# Fitting a nanobody to Bacillus subtilis BioD

A short stretch of helix and the loops beside it form the surface that this nanobody covers on BioD, the ATP-dependent dethiobiotin synthetase of Bacillus subtilis. All structures and binding outcomes here are computational predictions, and none comes from an assay.

Target sequence: MRGFFVTGTDTEVGKTVISSGLAALLKDNNRHVGVYKPFLSGISRHHPDSDTSLLKDMSQTSLSHEDITPFAFKAPLAPYVAGKLEGKTVTMEEVLSHWGRIREKHECFIVEGAGGISVPLGEDYLVSHVIKALQLPMIIVARPRLGTINHTFLTVKYAESMGLPIAGIIINGISDSPDEDEKTNPEMIERLCGVPILGVTPKLANVTKETVLHMVKDHINLSLLMNQVGV

Starting nanobody: QWQLVESGGGLVQAGGSLRLSCTASGFTSNFIFMGWYRQTAGNEREWVAFITSDGKINYADSVKGRFTISRDNAKNTVYLQMNSLKPEDTAVYYCAALVARGIRFEMYWGQGTPVTVSS

Predicted structure:
């Protein structure tokens, strides 16, 4: 019944690395965790490098690739555009119906969105509308670099305007030798947004199951995260 | 009121070439992509190639390396150069454009131009 919705302030902020790491962390703490990434474009869900394959492998869920990612497109375009190109637009009802079929198969879920919170997924709905319907607290993944304060603030304020619960922010990808902006951005984001920073994670030289799990164990405040949602 | 007019279809022997063209009229500059689809008897239309408004190009696997899409922005015309044609390329070819209307996208279609590749 419980879980988190992982979204980003932008594309390529590391949502899948964080989502899969969180799933592995929950599994390592004796939780029966599932994963749901409803949309994928530009790569087969079965491809070893796909987000779906990484999520499945890190969570060790019994869900199939098709259970995890029911809506996949060949065209390397945003899901709504790829759907129009391929004649396969997906309704919000289809996303929610699929969720209803899988949600009881695990005690908690990590659900991963596509792009940021305001990305259109179909004719009449955005990622934010799916988050609201799922009633899961959000984890916002942000980059550490210039522009992140603005992007994170706007994401938080839009989520608040929609009444979406925010569990907190994870700032992903701090460099080995961070500049002054990277060092100060987490505090500035916390002060401006008024939501918890759940962790600041390093840029990984090698992305493997072991390095991702080690990263989230060391840098994500699991106790704080679980207190936000009363697990 | 987008209108798309195709030309250049016809009969060609296997191994031959054709060039399709599609001219758009009545449009604004808010298109997402323009491209080509094809349809064989008893099947759904499938995309073949497209070009985005910012110039990114993609091909279906079945035509990659043989077909080339290009666009003349000044004339709002999209071309499909089809080389090394095979009998399996026989289809009605449709020009299409995806146009943004706020958060909604609308697809516009041409009339179709038949291409027959004889063995």
């Amino acid at each position: 019944m419980r879980g988190f919705f992982v979204t980003g302030t932008d594309t390529e902020v590391g949502k899948t690395v964080i989502s899969s790491g969180l799933a592995a962390l929950l599994k390592d703490n004796n939780r029966h965790v599932g994963v749901y990434k409803p949309f994928l474009s530009g790569i087969s869900r079965h491809h070893p490098d796909s987000d779906t394959s990484l999520l499945k492998d890190m969570s060790q869920t019994s869900l199939s690739h098709e259970d995890i990612t029911p809506f996949a497109f060949k065209a390397p375009l945003a899901p709504y555009v790829a759907g129009k190109l391929e004649g396969k637009t997906v309704t919000m009802e289809e996303v929610l119906s699929h969720w209803g079929r899988i949600r009881e198969k695990h005690e908690c879920f990590i659900v991963e969105g596509a792009g940021g919170i305001s990305v259109p997924l179909g004719e009449d709905y955005l990622v934010s509308h799916v988050i609201k319907a799922l009633q899961l607290p959000m984890i916002i993944v942000a980059r550490p670099r210039l522009g992140t304060i603005n992007h994170t603030f706007l994401t938080v304020k839009y989520a608040e305007s929609m009444g979406l619960p925010i569990a907190g922010i994870i700032i992903n990808g701090i460099s080995d030798s961070p500049d002054e902006d990277e060092k100060t951005n987490p505090e500035m984001i916390e002060r401006l947004c008024g939501v918890p920073i759940l962790g600041v994670t390093p840029k990984l030289a090698n992305v493997t199951k072991e390095t991702v799990l080690h990263m989230v164990k060391d840098h994500i405040n699991l106790s704080l995260l679980m207190n936000q949602v009363g697990v | 009121q987008w209108q798309l007019v195709e030309s250049g279809g016809g009969l060609v022997q296997a191994g031959g070439s054709l060039r399709l063209s599609c001219t758009a009229s009545g449009f604004t500059s808010n298109f997402i992509f323009m491209g080509w689809y094809r349809q064989t008897a008893g099947n759904e239309r499938e995309w073949v190639a497209f070009i985005t408004s910012d110039g990114k190009i993609n091909y279906a696997d079945s035509v990659k390396g043989r077909f080339t899409i290009s666009r003349d922005n000044a004339k709002n015309t999209v071309y499909l150069q089809m080389n090394s044609l095979k009998p399996e390329d026989t289809a009605v070819y449709y020009c299409a454009a995806l146009v943004a209307r706020g958060i909604r996208f609308e697809m516009y279609w041409g009339q179709g131009t038949p291409v027959t590749v004889s063995s």

Residues are numbered sequentially along each chain, not by an antibody scheme. At the start, the nanobody meets BioD with its binding loops, CDR1, CDR2 and CDR3, and with framework residues Tyr37 and Trp47. Every mutation is in the nanobody. Each variant is made from, and compared with, the current lead, meaning the best design so far.

## p.Phe105Tyr

Phe105 in CDR3 rests against BioD Tyr80 and Val81 and has a backbone hydrogen bond to Lys84. What does adding a hydroxyl through p.Phe105Tyr do?

Predicted binding is stronger, and this variant becomes the current lead. Tyrosine keeps those contacts and adds a backbone hydrogen bond to BioD Tyr80, which suggests that the loop sits better against the helix.

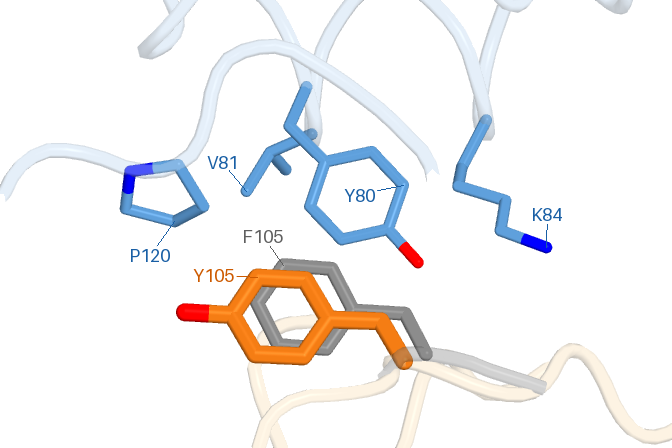
The p.Phe105Tyr site, with the old side chain in gray, the new one in orange, and BioD Tyr80, Val81, Lys84 and Pro120 in blue. Throughout, dashed lines are the polar contacts of just the one model drawn; a bond that most other predictions lack is treated as absent in the text.

## p.Lys56Arg and p.Tyr105Leu

Lys56 in CDR2 has no stable contact with BioD, whereas Tyr105 engages its Tyr80, Val81 and Lys84. How does p.Lys56Arg fare together with p.Tyr105Leu?

The pair is predicted to improve binding, and both mutations are carried forward. Leu105 retains the backbone bonds and extends its packing to BioD Lys84, while Arg56 only grazes BioD Pro76 and Leu77. Nanobody Arg104 loses a salt bridge to BioD Asp124. Leucine may fit the helix better than a ring, but the two effects cannot be separated.

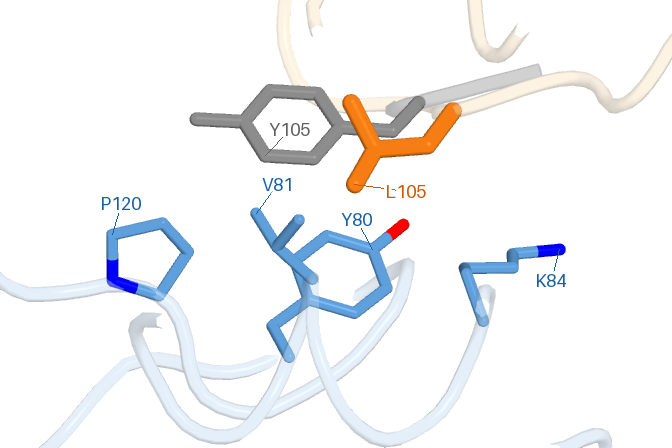
The p.Tyr105Leu site with BioD Tyr80, Val81, Lys84 and Pro120.

## p.Thr52Ile

Thr52 in CDR2 just brushes BioD Leu77. What follows when p.Thr52Ile offers that leucine a larger, nonpolar partner?

Predicted binding is much weaker, so threonine stays. Ile52 does press against BioD Leu77, which leaves the loss unexplained by contacts. Perhaps CDR2 relies on threonine's size or hydroxyl for its shape.

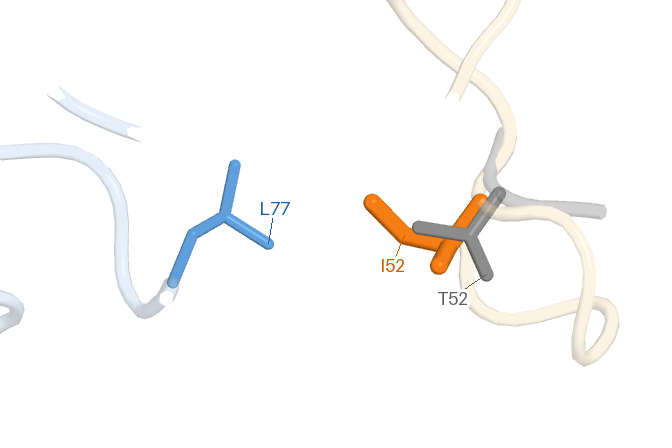
The p.Thr52Ile site beside BioD Leu77.

## p.Phe50Trp

Phe50 in CDR2 lies against BioD Ala75, Leu77 and Leu85. How does this hydrophobic patch receive the larger ring of p.Phe50Trp?

The mutation is predicted to impair binding severely and is dropped. Trp50 still reaches both leucines but exchanges BioD Ala75 for Pro76, a hint that the ring must shift to fit these surroundings.

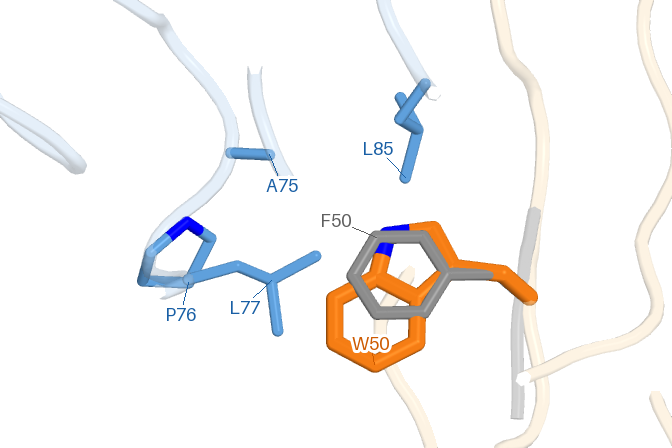
The p.Phe50Trp site with BioD Ala75, Pro76, Leu77 and Leu85.

## p.Phe50His

What if p.Phe50His instead puts a smaller, more polar ring where Phe50 meets BioD Ala75, Leu77 and Leu85?

Predicted binding is far weaker, and the current lead stands. The nanobody cannot be placed reliably on BioD, so its contacts are unknown. Burying histidine's nitrogens among nonpolar side chains is probably costly.

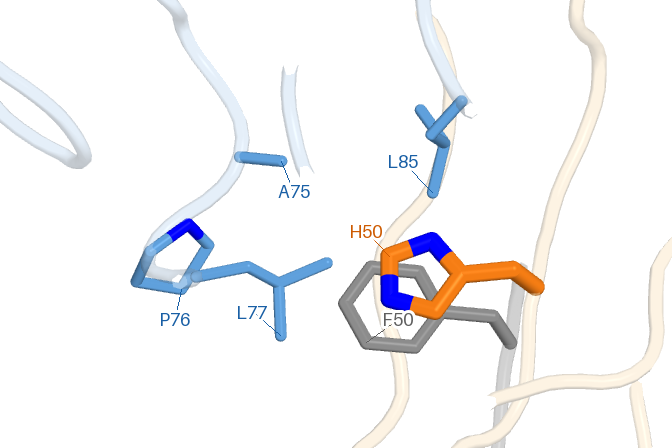
The p.Phe50His site with BioD Ala75, Pro76, Leu77 and Leu85.

## p.Arg101Ile and p.Glu106Asp

Neither Arg101 nor Glu106 in CDR3 touches BioD consistently. What comes of removing a charge with p.Arg101Ile and shortening an acid with p.Glu106Asp?

Predicted binding is essentially unchanged, and neither mutation is kept. The new residues also lack lasting contacts. A salt bridge between nanobody Arg104 and BioD Glu123 disappears, apparently at little cost.

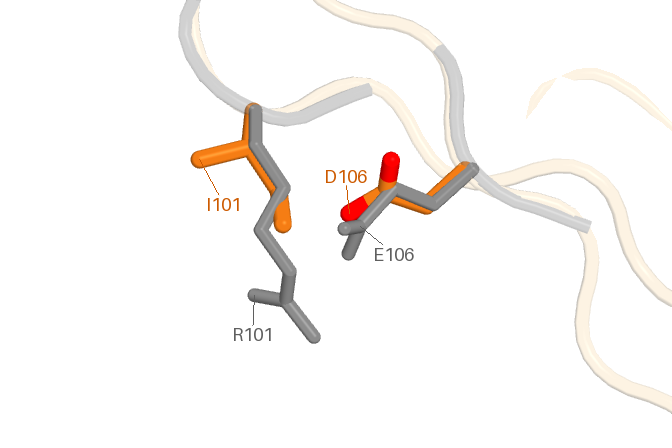
The p.Arg101Ile and p.Glu106Asp sites, with no BioD residue close enough to draw.

## p.Thr28Gly and p.Ala100Pro

Thr28 in CDR1 and Ala100 in CDR3 have no regular partner on BioD. Glycine tends to loosen a backbone and proline to stiffen it, so what do p.Thr28Gly and p.Ala100Pro do together?

They leave predicted binding about the same and are not adopted. Neither position gains a contact, and nanobody Arg104 again loses its salt bridge to BioD Glu123.

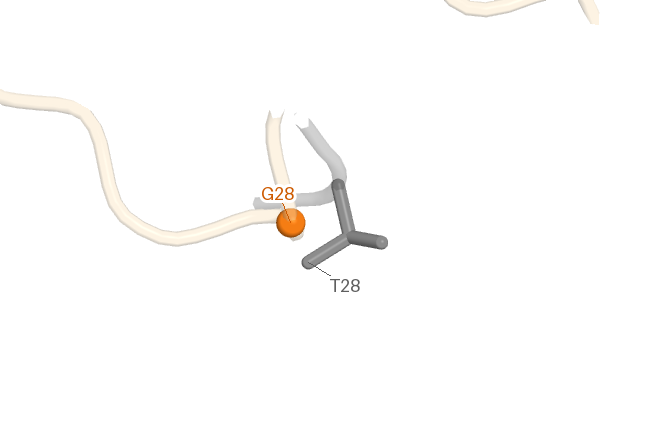
The p.Thr28Gly site, with no BioD residue near enough to show.

## p.Phe50Leu and p.Leu105Thr

Phe50 covers BioD Ala75, Leu77 and Leu85, while Leu105 covers its Tyr80, Val81 and Lys84. What is the effect of shrinking both through p.Phe50Leu and p.Leu105Thr?

Predicted binding falls sharply, and the variant is discarded. No dependable model of the complex emerges. Losing nonpolar surface at both sites is a plausible cause, though neither mutation can be singled out.

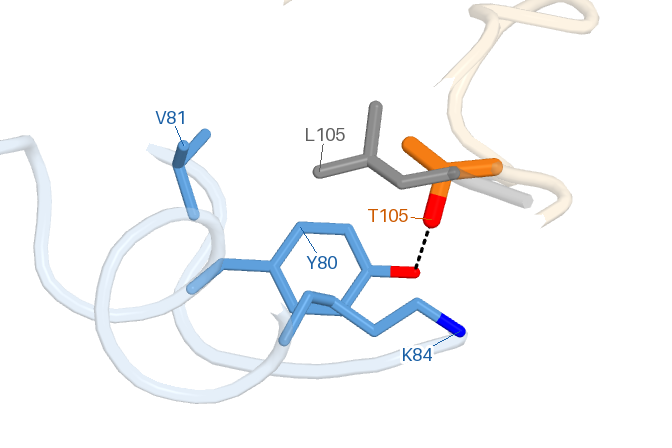
The p.Leu105Thr site with BioD Tyr80, Val81 and Lys84.

## p.Leu98Ile

Leu98 in CDR3 leans on BioD Lys84. Does moving the side chain's branch point with p.Leu98Ile matter?

It is predicted to impair binding, so leucine remains. Ile98 touches both Lys84 and Leu85 of BioD, and nanobody Arg104 gains a salt bridge to BioD Asp124. However, nanobody Phe33 loses contact with BioD Val81, which may outweigh the gains.

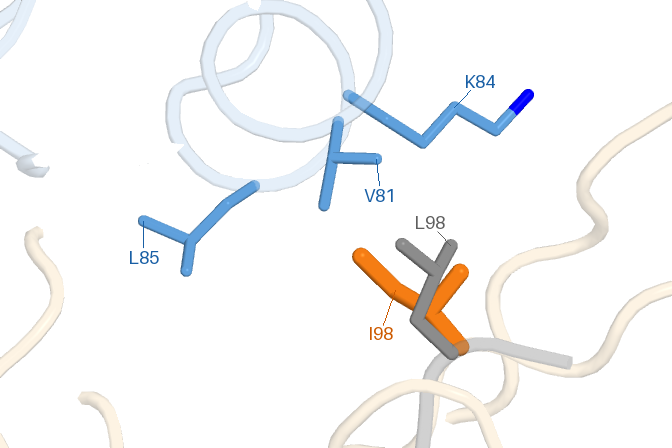
The p.Leu98Ile site with BioD Val81, Lys84 and Leu85.

## p.Asn58Ile and p.Leu98Trp

Asn58 in CDR2 sits against BioD Pro76, and Leu98 against BioD Lys84. How does the interface respond to the added nonpolar bulk of p.Asn58Ile and p.Leu98Trp?

Predicted binding is much weaker, and both are set aside. The arrangement of the complex is too uncertain to read contacts from. Crowding at either position could be responsible.

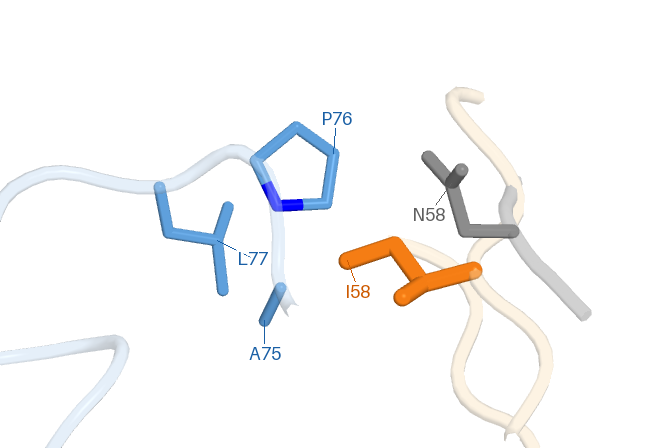
The p.Asn58Ile site with BioD Ala75, Pro76 and Leu77.

## p.Phe50Leu and p.Asn58Asp

Phe50 spans BioD Ala75, Leu77 and Leu85, and Asn58 meets BioD Pro76. What happens when p.Phe50Leu removes the ring and p.Asn58Asp adds a negative charge?

The combination is predicted to impair binding greatly and is not retained. Leu50 reaches only BioD Leu85, and Asp58 scarcely meets Pro76. The hold on this target loop seems to slip, through lost packing, an ill-placed charge or both.

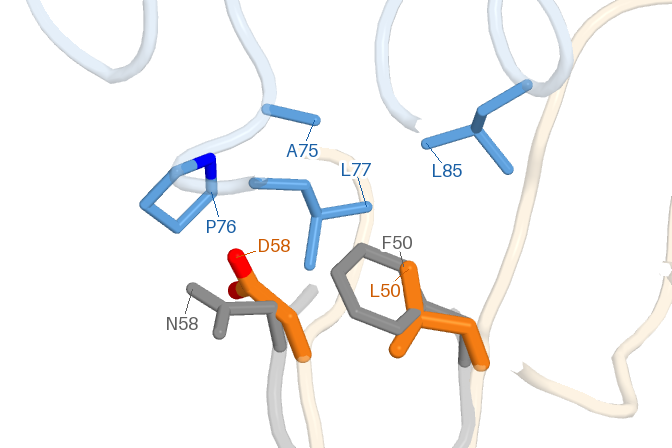
The p.Phe50Leu and p.Asn58Asp sites with BioD Ala75, Pro76, Leu77 and Leu85.

## p.Ile57Thr

Ile57 in CDR2 makes no persistent contact with BioD. Does the more polar side chain of p.Ile57Thr make a difference?

Predicted binding is weaker, and isoleucine is kept. Thr57 has no stable target contact either, so the contacts offer no explanation. Isoleucine might support CDR2 from within the nanobody.

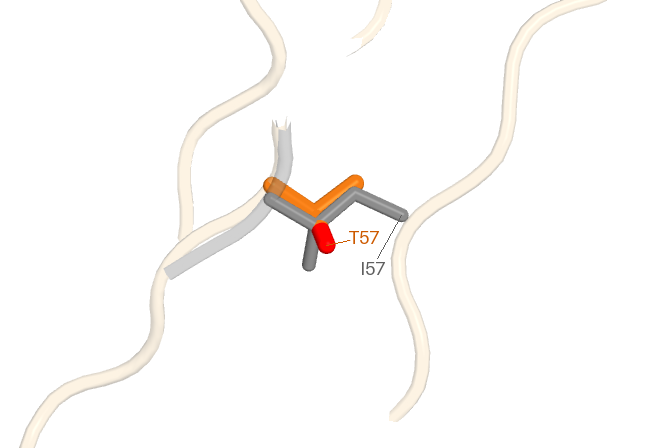
The p.Ile57Thr site, with no BioD residue within drawing range.

## p.Asn58Gly

Asn58 rests on BioD Pro76. What results from removing its side chain altogether with p.Asn58Gly?

Predicted binding is stronger, making this variant the current lead. Gly58 has no lasting contact with the target, but nanobody Ile103 now reaches BioD Leu126. The extra room or backbone freedom may let the nanobody settle differently, benefiting CDR3.

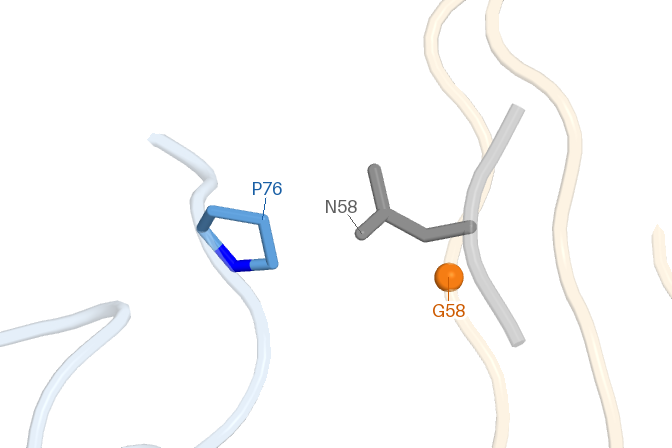
The p.Asn58Gly site beside BioD Pro76.

## p.Phe50Trp alongside Gly58

In the current lead, Phe50 touches BioD Pro76, Leu77 and Leu85. How does p.Phe50Trp fare in this setting?

Predicted binding is about level, and Phe50 stays. Trp50 keeps these partners and adds BioD Ala75. The same mutation is very costly alongside Asn58, so glycine plausibly makes room for the larger ring.

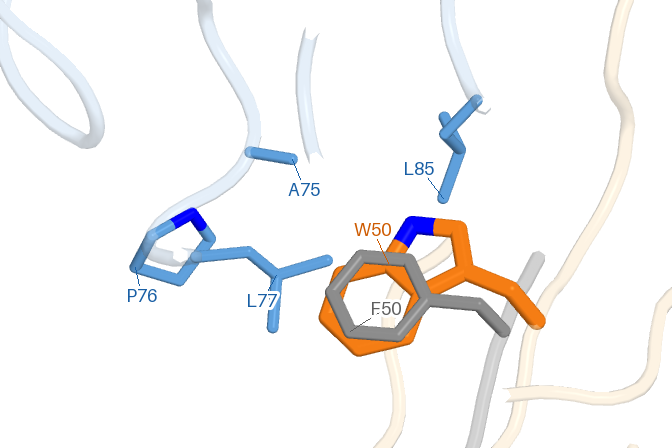
The p.Phe50Trp site among BioD Ala75, Pro76, Leu77 and Leu85.

## p.Leu105Pro

Leu105 nestles against BioD Tyr80, Val81 and Lys84, with backbone hydrogen bonds to Tyr80 and Lys84. What does the rigid ring of p.Leu105Pro do here?

It is predicted to impair binding, and the current lead is unchanged. Pro105 keeps only its packing against BioD Tyr80. Nanobody Ile103 also parts from BioD Leu126, and nanobody Arg104 loses its salt bridge to BioD Glu123. Proline lacks an amide hydrogen and restricts the backbone, which likely explains the missing hydrogen bonds.

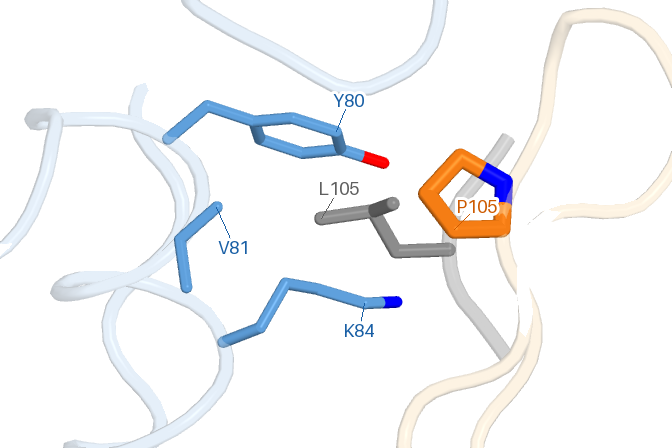
The p.Leu105Pro site with BioD Tyr80, Val81 and Lys84.

## p.Ile103Leu

Ile103 in CDR3 contacts Pro120 and Leu126 in a BioD loop. What does p.Ile103Leu, a change of shape at equal size, bring about?

Predicted binding is stronger, and the variant takes over as the current lead. Leu103 keeps BioD Pro120, gives up Leu126 and forms a backbone hydrogen bond to Tyr80. Branching farther from the backbone may let the main chain approach its new partner.

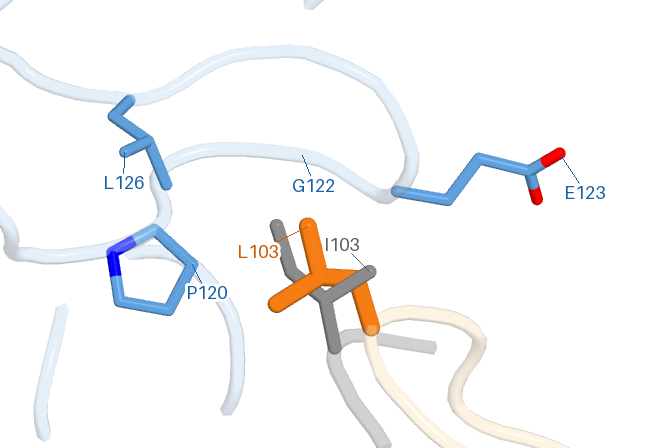
The p.Ile103Leu site with BioD Pro120, Gly122, Glu123 and Leu126.

## p.Phe33Met

Phe33 in CDR1 lies across BioD Val81 and Leu85. How does the flexible, nonpolar chain of p.Phe33Met compare with the ring?

The mutation is predicted to impair binding and is left out. Met33 holds only BioD Leu85, and neighboring nanobody Ile32 also loses BioD Val81. The flat ring probably helps seat this part of CDR1 on the helix.

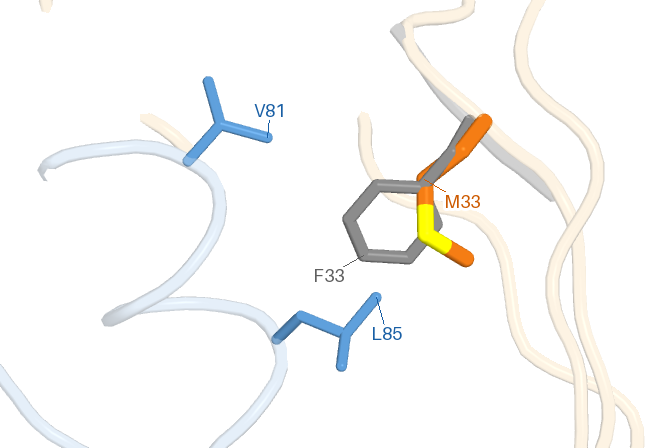
The p.Phe33Met site with BioD Val81 and Leu85.

## The resulting nanobody

The best design overall carries p.Lys56Arg, p.Asn58Gly, p.Ile103Leu and p.Phe105Leu. Its predicted binding is far stronger than that of the starting nanobody, and its interface is modelled with confidence.

Final sequence: QWQLVESGGGLVQAGGSLRLSCTASGFTSNFIFMGWYRQTAGNEREWVAFITSDGRIGYADSVKGRFTISRDNAKNTVYLQMNSLKPEDTAVYYCAALVARGLRLEMYWGQGTPVTVSS

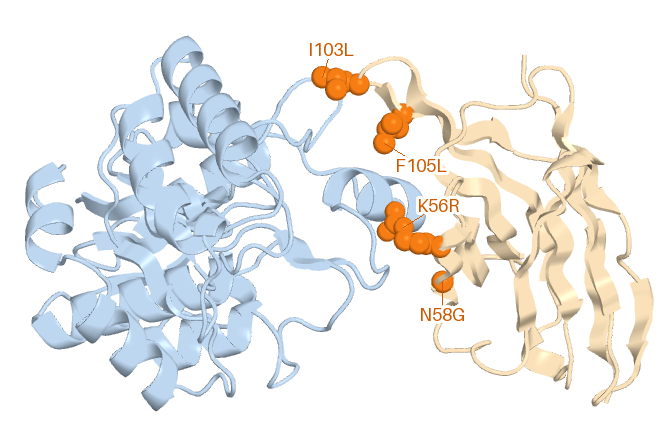
The whole final complex, with BioD in pale blue, the nanobody in pale orange, and side chains that differ from the start as orange spheres.

## What BioD asks of a binder

The predictions favor closely fitted nonpolar cover for the BioD helix. Nanobody Ile32 and Phe33 meet its Val81, while Phe33, Tyr37, Trp47 and Phe50 of the nanobody surround its Leu85, with Tyr37 also hydrogen bonding to that residue's backbone. Phenylalanine is preferred to methionine at nanobody position 33, and leucine to isoleucine at 98. Position 50, which also covers BioD Pro76 and Leu77, suits a hydrophobic aromatic ring, with tryptophan tolerated alongside the favored Gly58 but not Asn58.

In CDR3, the predictions favor leucines at 103 and 105, which combine packing with backbone hydrogen bonds to BioD Tyr80 and Lys84, although the gain with Leu105 is never separated from Arg56. Salt bridges from nanobody Arg104 do not track predicted binding.

The predictions disfavor proline at nanobody position 105, histidine at 50, isoleucine at 52 and threonine at 57, as well as the tested pairs containing Leu50 or Trp98. An added contact alone is a poor guide: on this surface, side-chain shape and room for the backbone appear to matter more.